The target was a glyoxalase-like domain-containing protein from Bacteroidota: MKFTKLVPNVFYTDIKVGLRLFVECLEFNIGYDELNSEDPFCVIEKDELRINLFQNKEYAEKDRPEFRLVTTDIKEVYKKVASTHPELLHPNLNKITLRPWGAREFALKDESDVCMIIQQW

The starting design was an 81-residue minibinder: GKLPSLEEAKEIGKDLREKWANRKPGVKADDITVEAKGRTYTSDDLMKLIQKLLKKLPEGSPEFKELRELAAQIAEIELNQ

Computed backbone of the complex, before any changes:
């Protein structure tokens, strides 16, 4: 049994909140774009990562998603976040922290409670 | 207690950065503290304060921009330990 890619769906009441986190802060690029439709949607991409963003209030209210993004340069990511979007730093992990399992991490949390853990081994 | 003002946050940041610059070898960011109005602040505590103040301000305001700049300055402490 072989899988080649994982493409998560992330649901927002207001998709602009997701664009702020993923596109403006984390520098994902918008690929497929239906943001002006009655059911706003886009596919975002960075490196080999692909994520679907949807505007859907019902699904957004049922979900508290948490993802981990593994990077080769956590200091570069932290510098970008802290200098441009410090409001997105998760207050409970707002600095690069050595975790008991040996990785360095910090976290982001947007106003829709989407949580991103940034990790470097 | 009452949330510190933008100007108080800037003073805390200035004092933290000065202590960090003058630190003895081996001192970590968490070891550096500043007291203001009976409260103790590390760089982490100041970052939390900045986040609270940013939530109360319009994104395009001068005060919002000043707080983003302060956050960037404090982040250098974490980046350089």
């Amino acid at each position: 049994m072989k899988f080649t890619k994982l493409v998560p769906n992330v649901f927002y009441t207001d998709i602009k909140v997701g664009l702020r986190l993923f596109v403006e802060c984390l520098e994902f690029n918008i690929g497929y774009d239906e943001l002006n439709s009655e059911d706003p949607f886009c596919v975002i991409e960075k490196d080999e990562l692909r994520i679907n963003l949807f505007q859907n209030k019902e699904y957004a209210e049922k979900d508290r998603p948490e993802f981990r993004l593994v990077t080769t340069d956590i200091k570069e990511v932290y510098k970008k976040v802290a200098s441009t979007h410090p409001e997105l730093l998760h207050p409970n992990l707002n600095k690069i922290t050595l975790r008991p399992w040996g990785a360095r991490e910090f976290a982001l949390k947007d106003e829709s409670d989407v949580c991103m853990i940034i990790q470097q081994w | 207690g009452k949330l510190p003002s933008l100007e108080e946050a800037k003073e805390i940041g200035k004092d933290l950065r000065e202590k960090w610059a003058n630190r003895k070898p081996g001192v970590k960011a968490d070891d550096i503290t500043v007291e203001a109005k009976g409260r103790t602040y590390t760089s982490d505590d100041l970052m939390k304060l900045i986040q609270k103040l940013l939530k109360k301000l319009p994104e395009g305001s001068p005060e919002f921009k000043e707080l983003r700049e302060l956050a960037a300055q404090i982040a250098e402490i974490e980046l350089n330990q």

The site comprised the target's helical K75, Y78, K79, S83, T84, P86 and E87, its loop residues L89, N94 and K95, and R20 on another helix. The binder met it mainly with its second and third helices and the loop between them. All structures and binding outcomes here were computed, and none was measured.

Step 1 combined L54I, E59R and E78Y, and predicted binding was stronger. In the binder's loop, E59 had paired with target R20 but lay near the like-charged E87. Arginine reversed this, forming salt bridges to target E87 and E111 while sitting close to R20. Binder I54 kept only the E87 contact, and the new tyrosine still touched target K95. All three were carried forward, their separate contributions unknown.

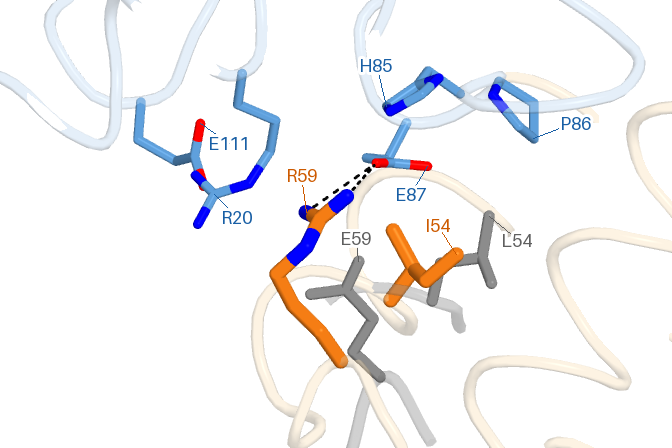
E59R and L54I near target R20, E87 and E111, with old side chains gray, new ones orange and target residues blue. These views use one predicted model apiece and draw its polar contacts as dashes; some don't hold up in repeat predictions, and the text doesn't count them.

Step 2 tried D44N, A72M and L79Q, which weakened predicted binding. Binder N44 kept the hydrogen bond to target N94, and M72 added a contact with P86. The polar glutamine, however, held only target Y78 where leucine had also touched K75 and K79, a plausible cost. The mutations were dropped.

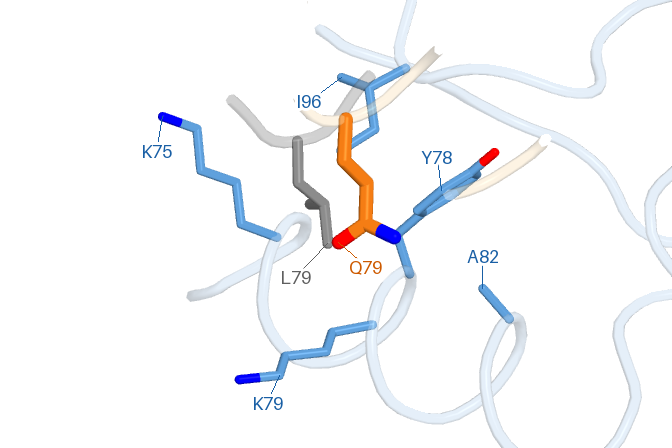
L79Q beside target K75, Y78 and K79.

With K65E alone, step 3 gave stronger predicted binding. Neither side chain at this third-helix position touched the target steadily, so the effect was presumably indirect. Binder R59 gained a hydrogen bond to target H85, and binder R68 moved its hydrogen bond from the backbone of T84 to that of S83. K65E was kept.

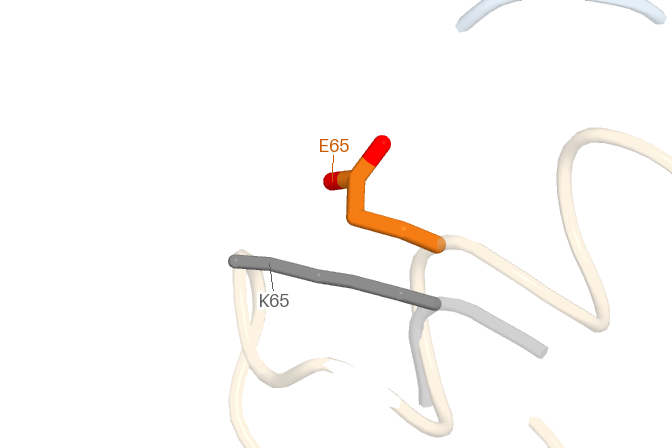
K65E, with no target residue close enough to be drawn.

Step 4 made R59K, and predicted binding became much weaker. Arginine had hydrogen-bonded to target H85 and the T84 backbone and paired with E87. Lysine lost these, lying against R20 and pairing with E111 instead. Charge alone was evidently insufficient, probably because arginine's broad guanidinium group can engage several partners at once. Arginine stayed.

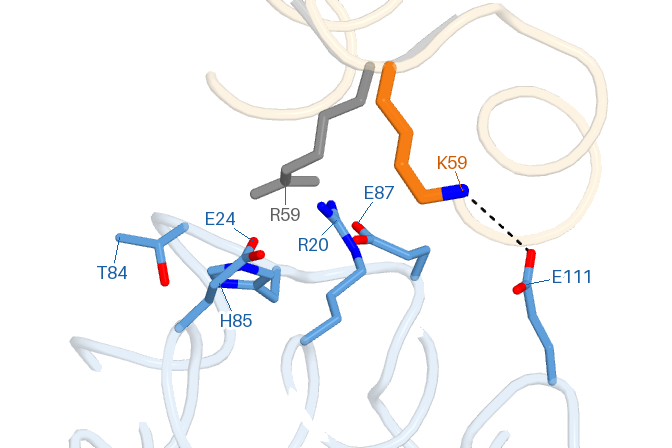
R59K among target R20, T84, H85, E87 and E111.

Q51F, R59W, A72T and Y78F followed in step 5, with weaker predicted binding. On the second helix, phenylalanine touched target L89 and P91 but could not make glutamine's hydrogen bonds to the P86 and L89 backbone. Binder W59 lacked arginine's polar links. A new hydrogen bond from binder T72 to the target A82 backbone apparently did not compensate, and the set was discarded.

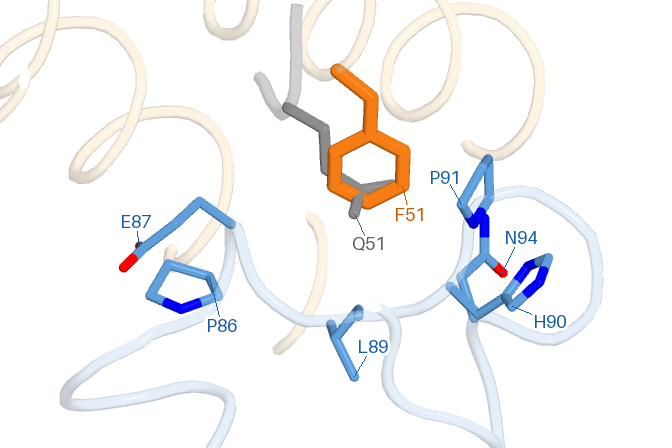
Q51F near target P86, L89 and P91.

Step 6 introduced D44S, P58K, Q73E and N80D, and predicted binding strengthened. Only position 44, on the second helix, contacted the target steadily. The small serine kept aspartate's hydrogen bond to target N94, added one involving backbone, and touched K95. That closer fit may explain the gain, though it was not isolated. All four joined the best design so far.

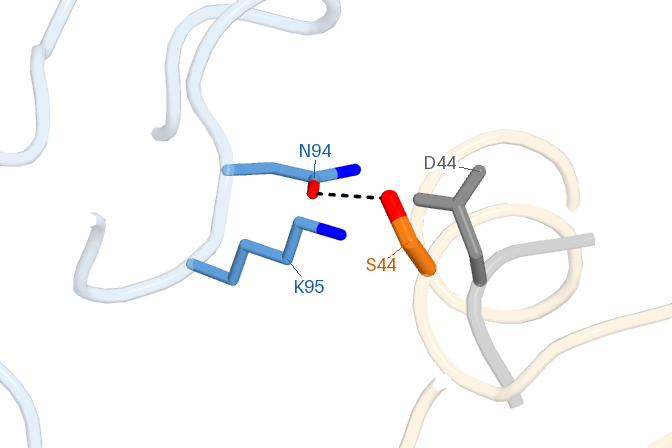
D44S beside target N94 and K95.

In step 7, K48M, K55A, R59K and A72R made predicted binding far weaker. The variant could not be placed reliably on the target, so its contacts were unknown. It repeated the lysine substitution that had been costly alone and also replaced binder K48, which had rested on target P91. It was set aside.

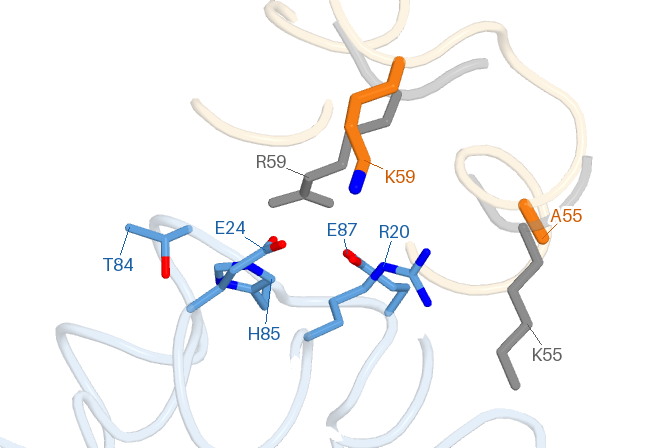
R59K and K55A near target R20, H85 and E87.

Step 8 brought K48G, R59Q, A75F and L79K; predicted binding was much weaker, with no dependable binding mode. Besides removing binder R59, the set put bulk and charge where alanine and leucine had met the ring of target Y78. Any of these could have contributed, and none was kept.

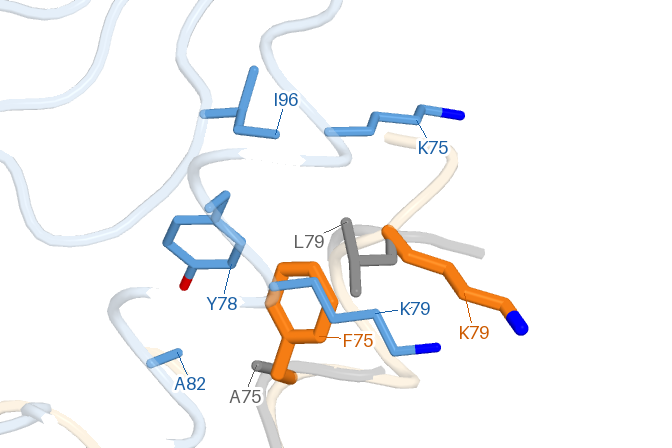
L79K and A75F, overlaid on the earlier design's pose, near target K75, Y78 and K79.

For I54V, R68F and A72L in step 9, predicted binding fell sharply and the binder's position was uncertain. Binder R68, on the third helix, had lain along target S83, T84 and P86 while hydrogen-bonding to the S83 backbone. A phenylalanine side chain cannot supply that bond, one possible cause. The mutations were not retained.

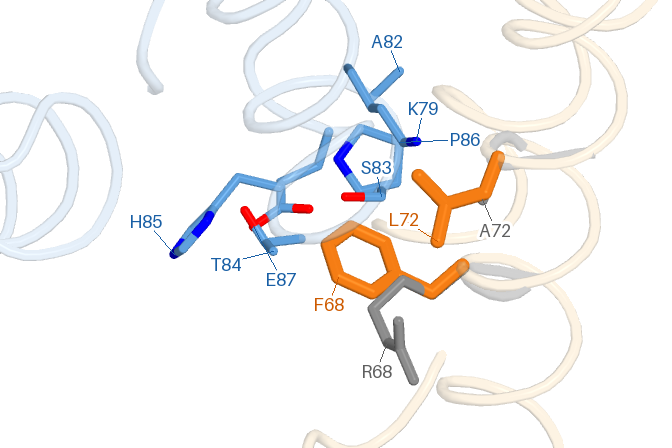
R68F and A72L, overlaid on the earlier design's pose, near target S83, T84 and P86.

Step 10 tested S44Y, M47S, E76Y and Y78W, and gave far weaker predicted binding. Binder Y44 touched target N94 without serine's hydrogen bonds, the short S47 lost methionine's contact with L89, and Y76 gave up the salt bridge to K79. Tryptophan's added contact with target N94 seemingly repaid little, and the variant was dropped.

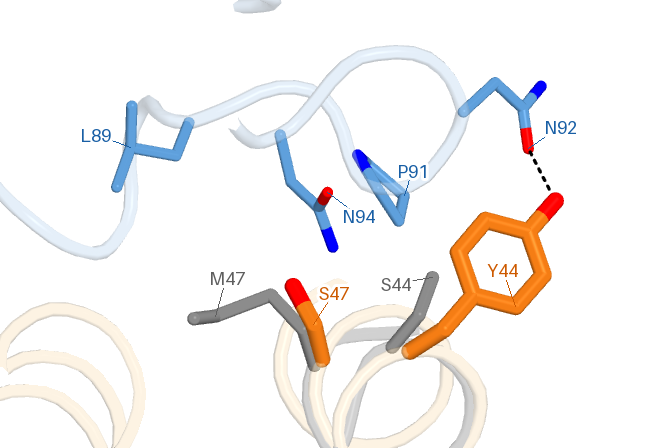
S44Y and M47S near target L89 and N94, with the old binder overlaid on the new pose.

F64R, R68W and A75K, in step 11, left predicted binding much weaker and the complex unresolved. Binder F64 had only grazed target E87. Losing the arginine at 68, or forcing a lysine against target Y78, may have mattered more. The best design so far stood.

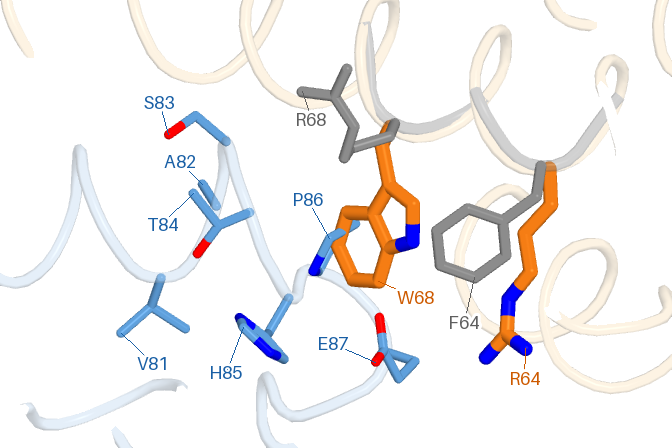
R68W and F64R, overlaid on the earlier design's pose, near target S83, P86 and E87.

Step 12 made M47V, I54F, F64N and R68L, and predicted binding weakened greatly. No trustworthy placement emerged. The mutations shortened the side chain touching target L89 and N94, enlarged one beside E87, and removed the arginine that bonded to S83. Their effects could not be separated, and all were discarded.

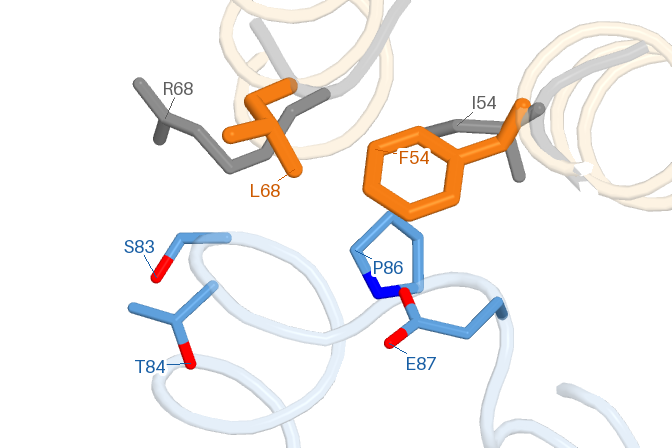
R68L and I54F near target S83, T84, P86 and E87.

Step 13 paired Q51L with R68I and E76I, and predicted binding was far weaker, again without a settled arrangement. Each mutation replaced a polar partner of the target with hydrocarbon, plausibly leaving backbone groups and target K79 unsatisfied. None was carried forward.

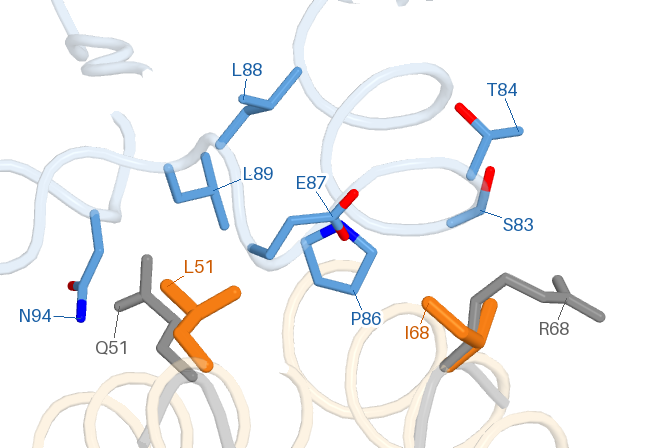
Q51L and R68I, overlaid on the earlier design's pose, near target S83, P86 and L89.

P25E, in step 14, left predicted binding about the same. Neither proline nor glutamate in this binder loop made steady contact with the target, and proline was retained.

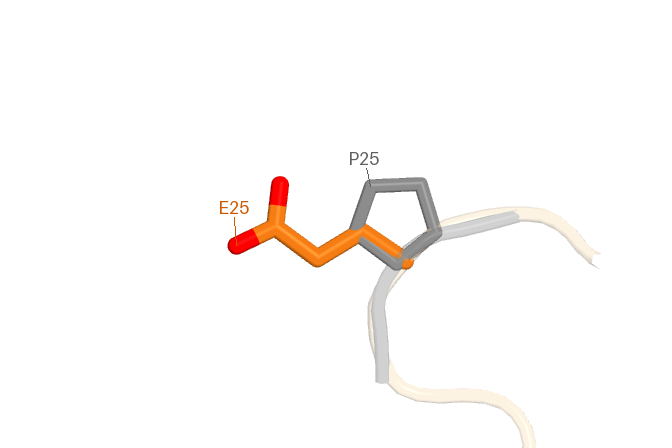
P25E, with no target residue within drawing distance.

Step 15 combined R59P, F64W and A71F, with weaker predicted binding. Proline had no steady target contact, binder W64 still only brushed target E87, and binder D30 lost its salt bridge to K95. Binder F71 extended alanine's contact with target P86 to A82 and L89, perhaps cushioning the loss of arginine. The set was dropped.

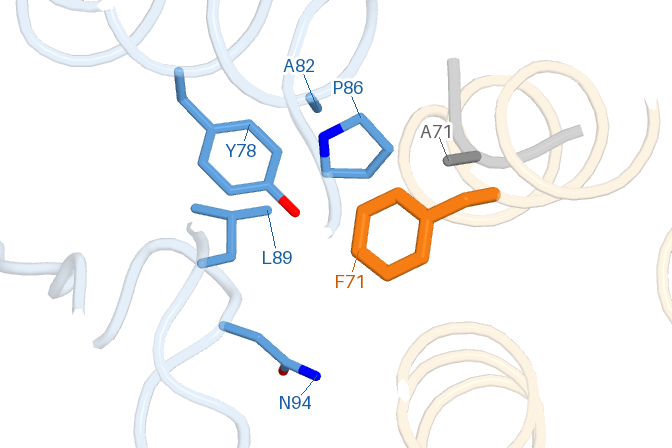
A71F among target A82, P86 and L89.

Step 16 made Q51W, and predicted binding was stronger. Glutamine's hydrogen bonds to the target P86 and L89 backbone gave way to one with the E87 backbone, and the indole lay against E87 and P91. Tryptophan probably suited this spot by offering both a broad ring and a hydrogen-bond donor, which the earlier phenylalanine and leucine lacked. It was kept.

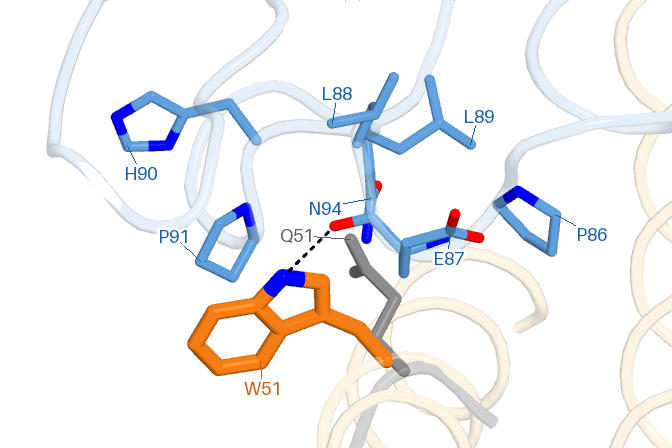
Q51W beside target E87, L89 and P91.

In step 17, L79M weakened predicted binding considerably. Methionine still touched target Y78 and K79 but lost leucine's packing and backbone hydrogen bond with K75. Since glutamine had also lost K75, leucine's branched shape seemed to matter beyond its hydrophobicity. Leucine stayed.

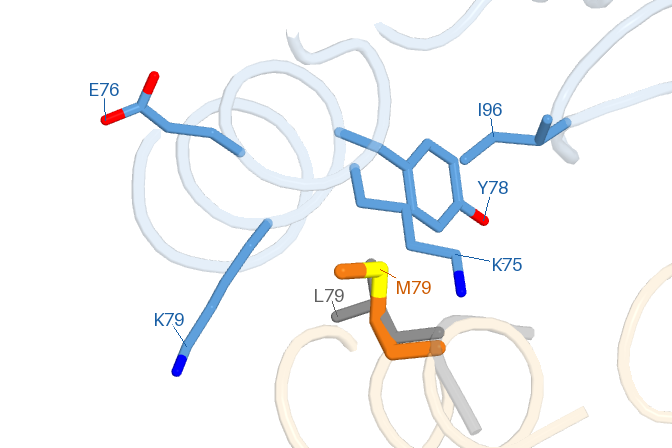
L79M beside target K75, Y78 and K79.

Step 18 returned to R59K, now alongside binder W51, and predicted binding was much weaker. Lysine lay against the like-charged target R20 with none of arginine's links to T84, H85 or E87, and this time had no salt bridge to E111. Arginine was retained.

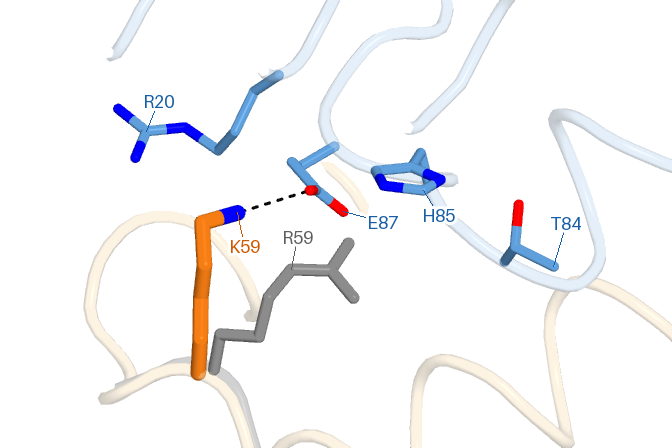
R59K near target R20, T84, H85 and E87.

Step 19 made S44D, W51M, I54L and Y78E, giving far weaker predicted binding. Binder D44 made no hydrogen bond to target N94, and M51 touched L89, P91 and N94 but lost the bond to the E87 backbone. Those losses offered a likely explanation, since binder L54 and E78 kept their predecessors' contacts. The variant was discarded.

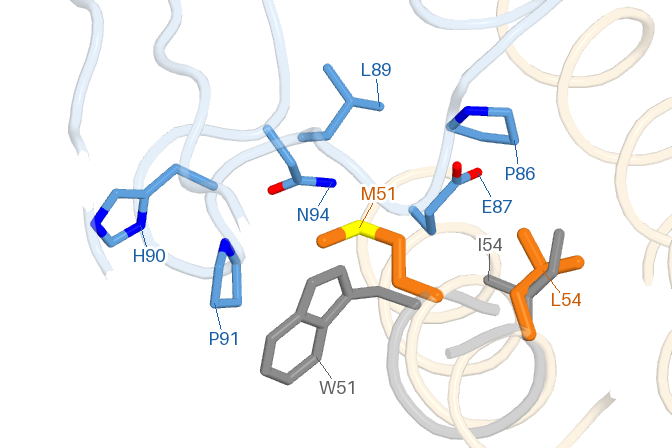
W51M and I54L near target P86, E87, L89 and P91.

The best design overall came from step 16. It carried D44S, Q51W, L54I, P58K, E59R, K65E, Q73E, E78Y and N80D, and had a confidently modelled interface and far stronger predicted binding than the start.

Its sequence was: GKLPSLEEAKEIGKDLREKWANRKPGVKADDITVEAKGRTYTSSDLMKLIWKLIKKLKRGSPEFEELRELAAEIAEIYLDQ

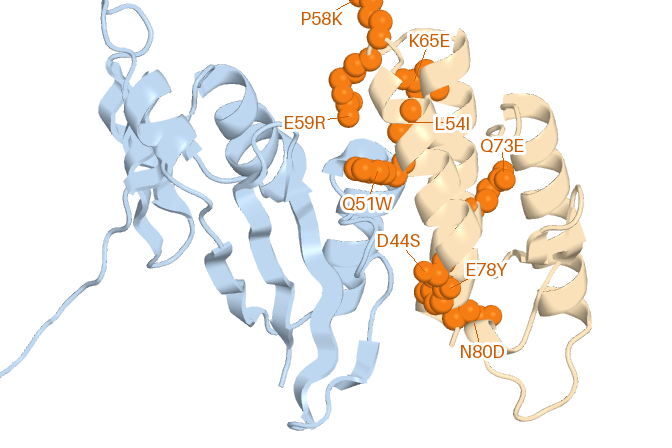
The final complex, with the target pale blue, the binder pale orange and side chains that differ from the start as orange spheres.

For this target, the predictions favored side chains that combined packing with well-placed hydrogen bonds. Single mutations supported three binder positions most clearly: arginine at 59 for target T84, H85 and E87; tryptophan at 51 for target E87 and P91; and leucine at 79 for target K75, Y78 and K79. Glutamate at binder position 65 also helped, apparently indirectly.

Evidence from combined mutations was less certain. It favored arginine at binder position 68 along target S83 to P86, serine at 44 beside target N94, methionine at 47 against target L89, a small residue at 75 facing target Y78, and glutamate at 76 opposite target K79. The predictions argued against replacing R68 with hydrophobic residues, and most directly against the seemingly conservative swaps of lysine for R59 and methionine for L79.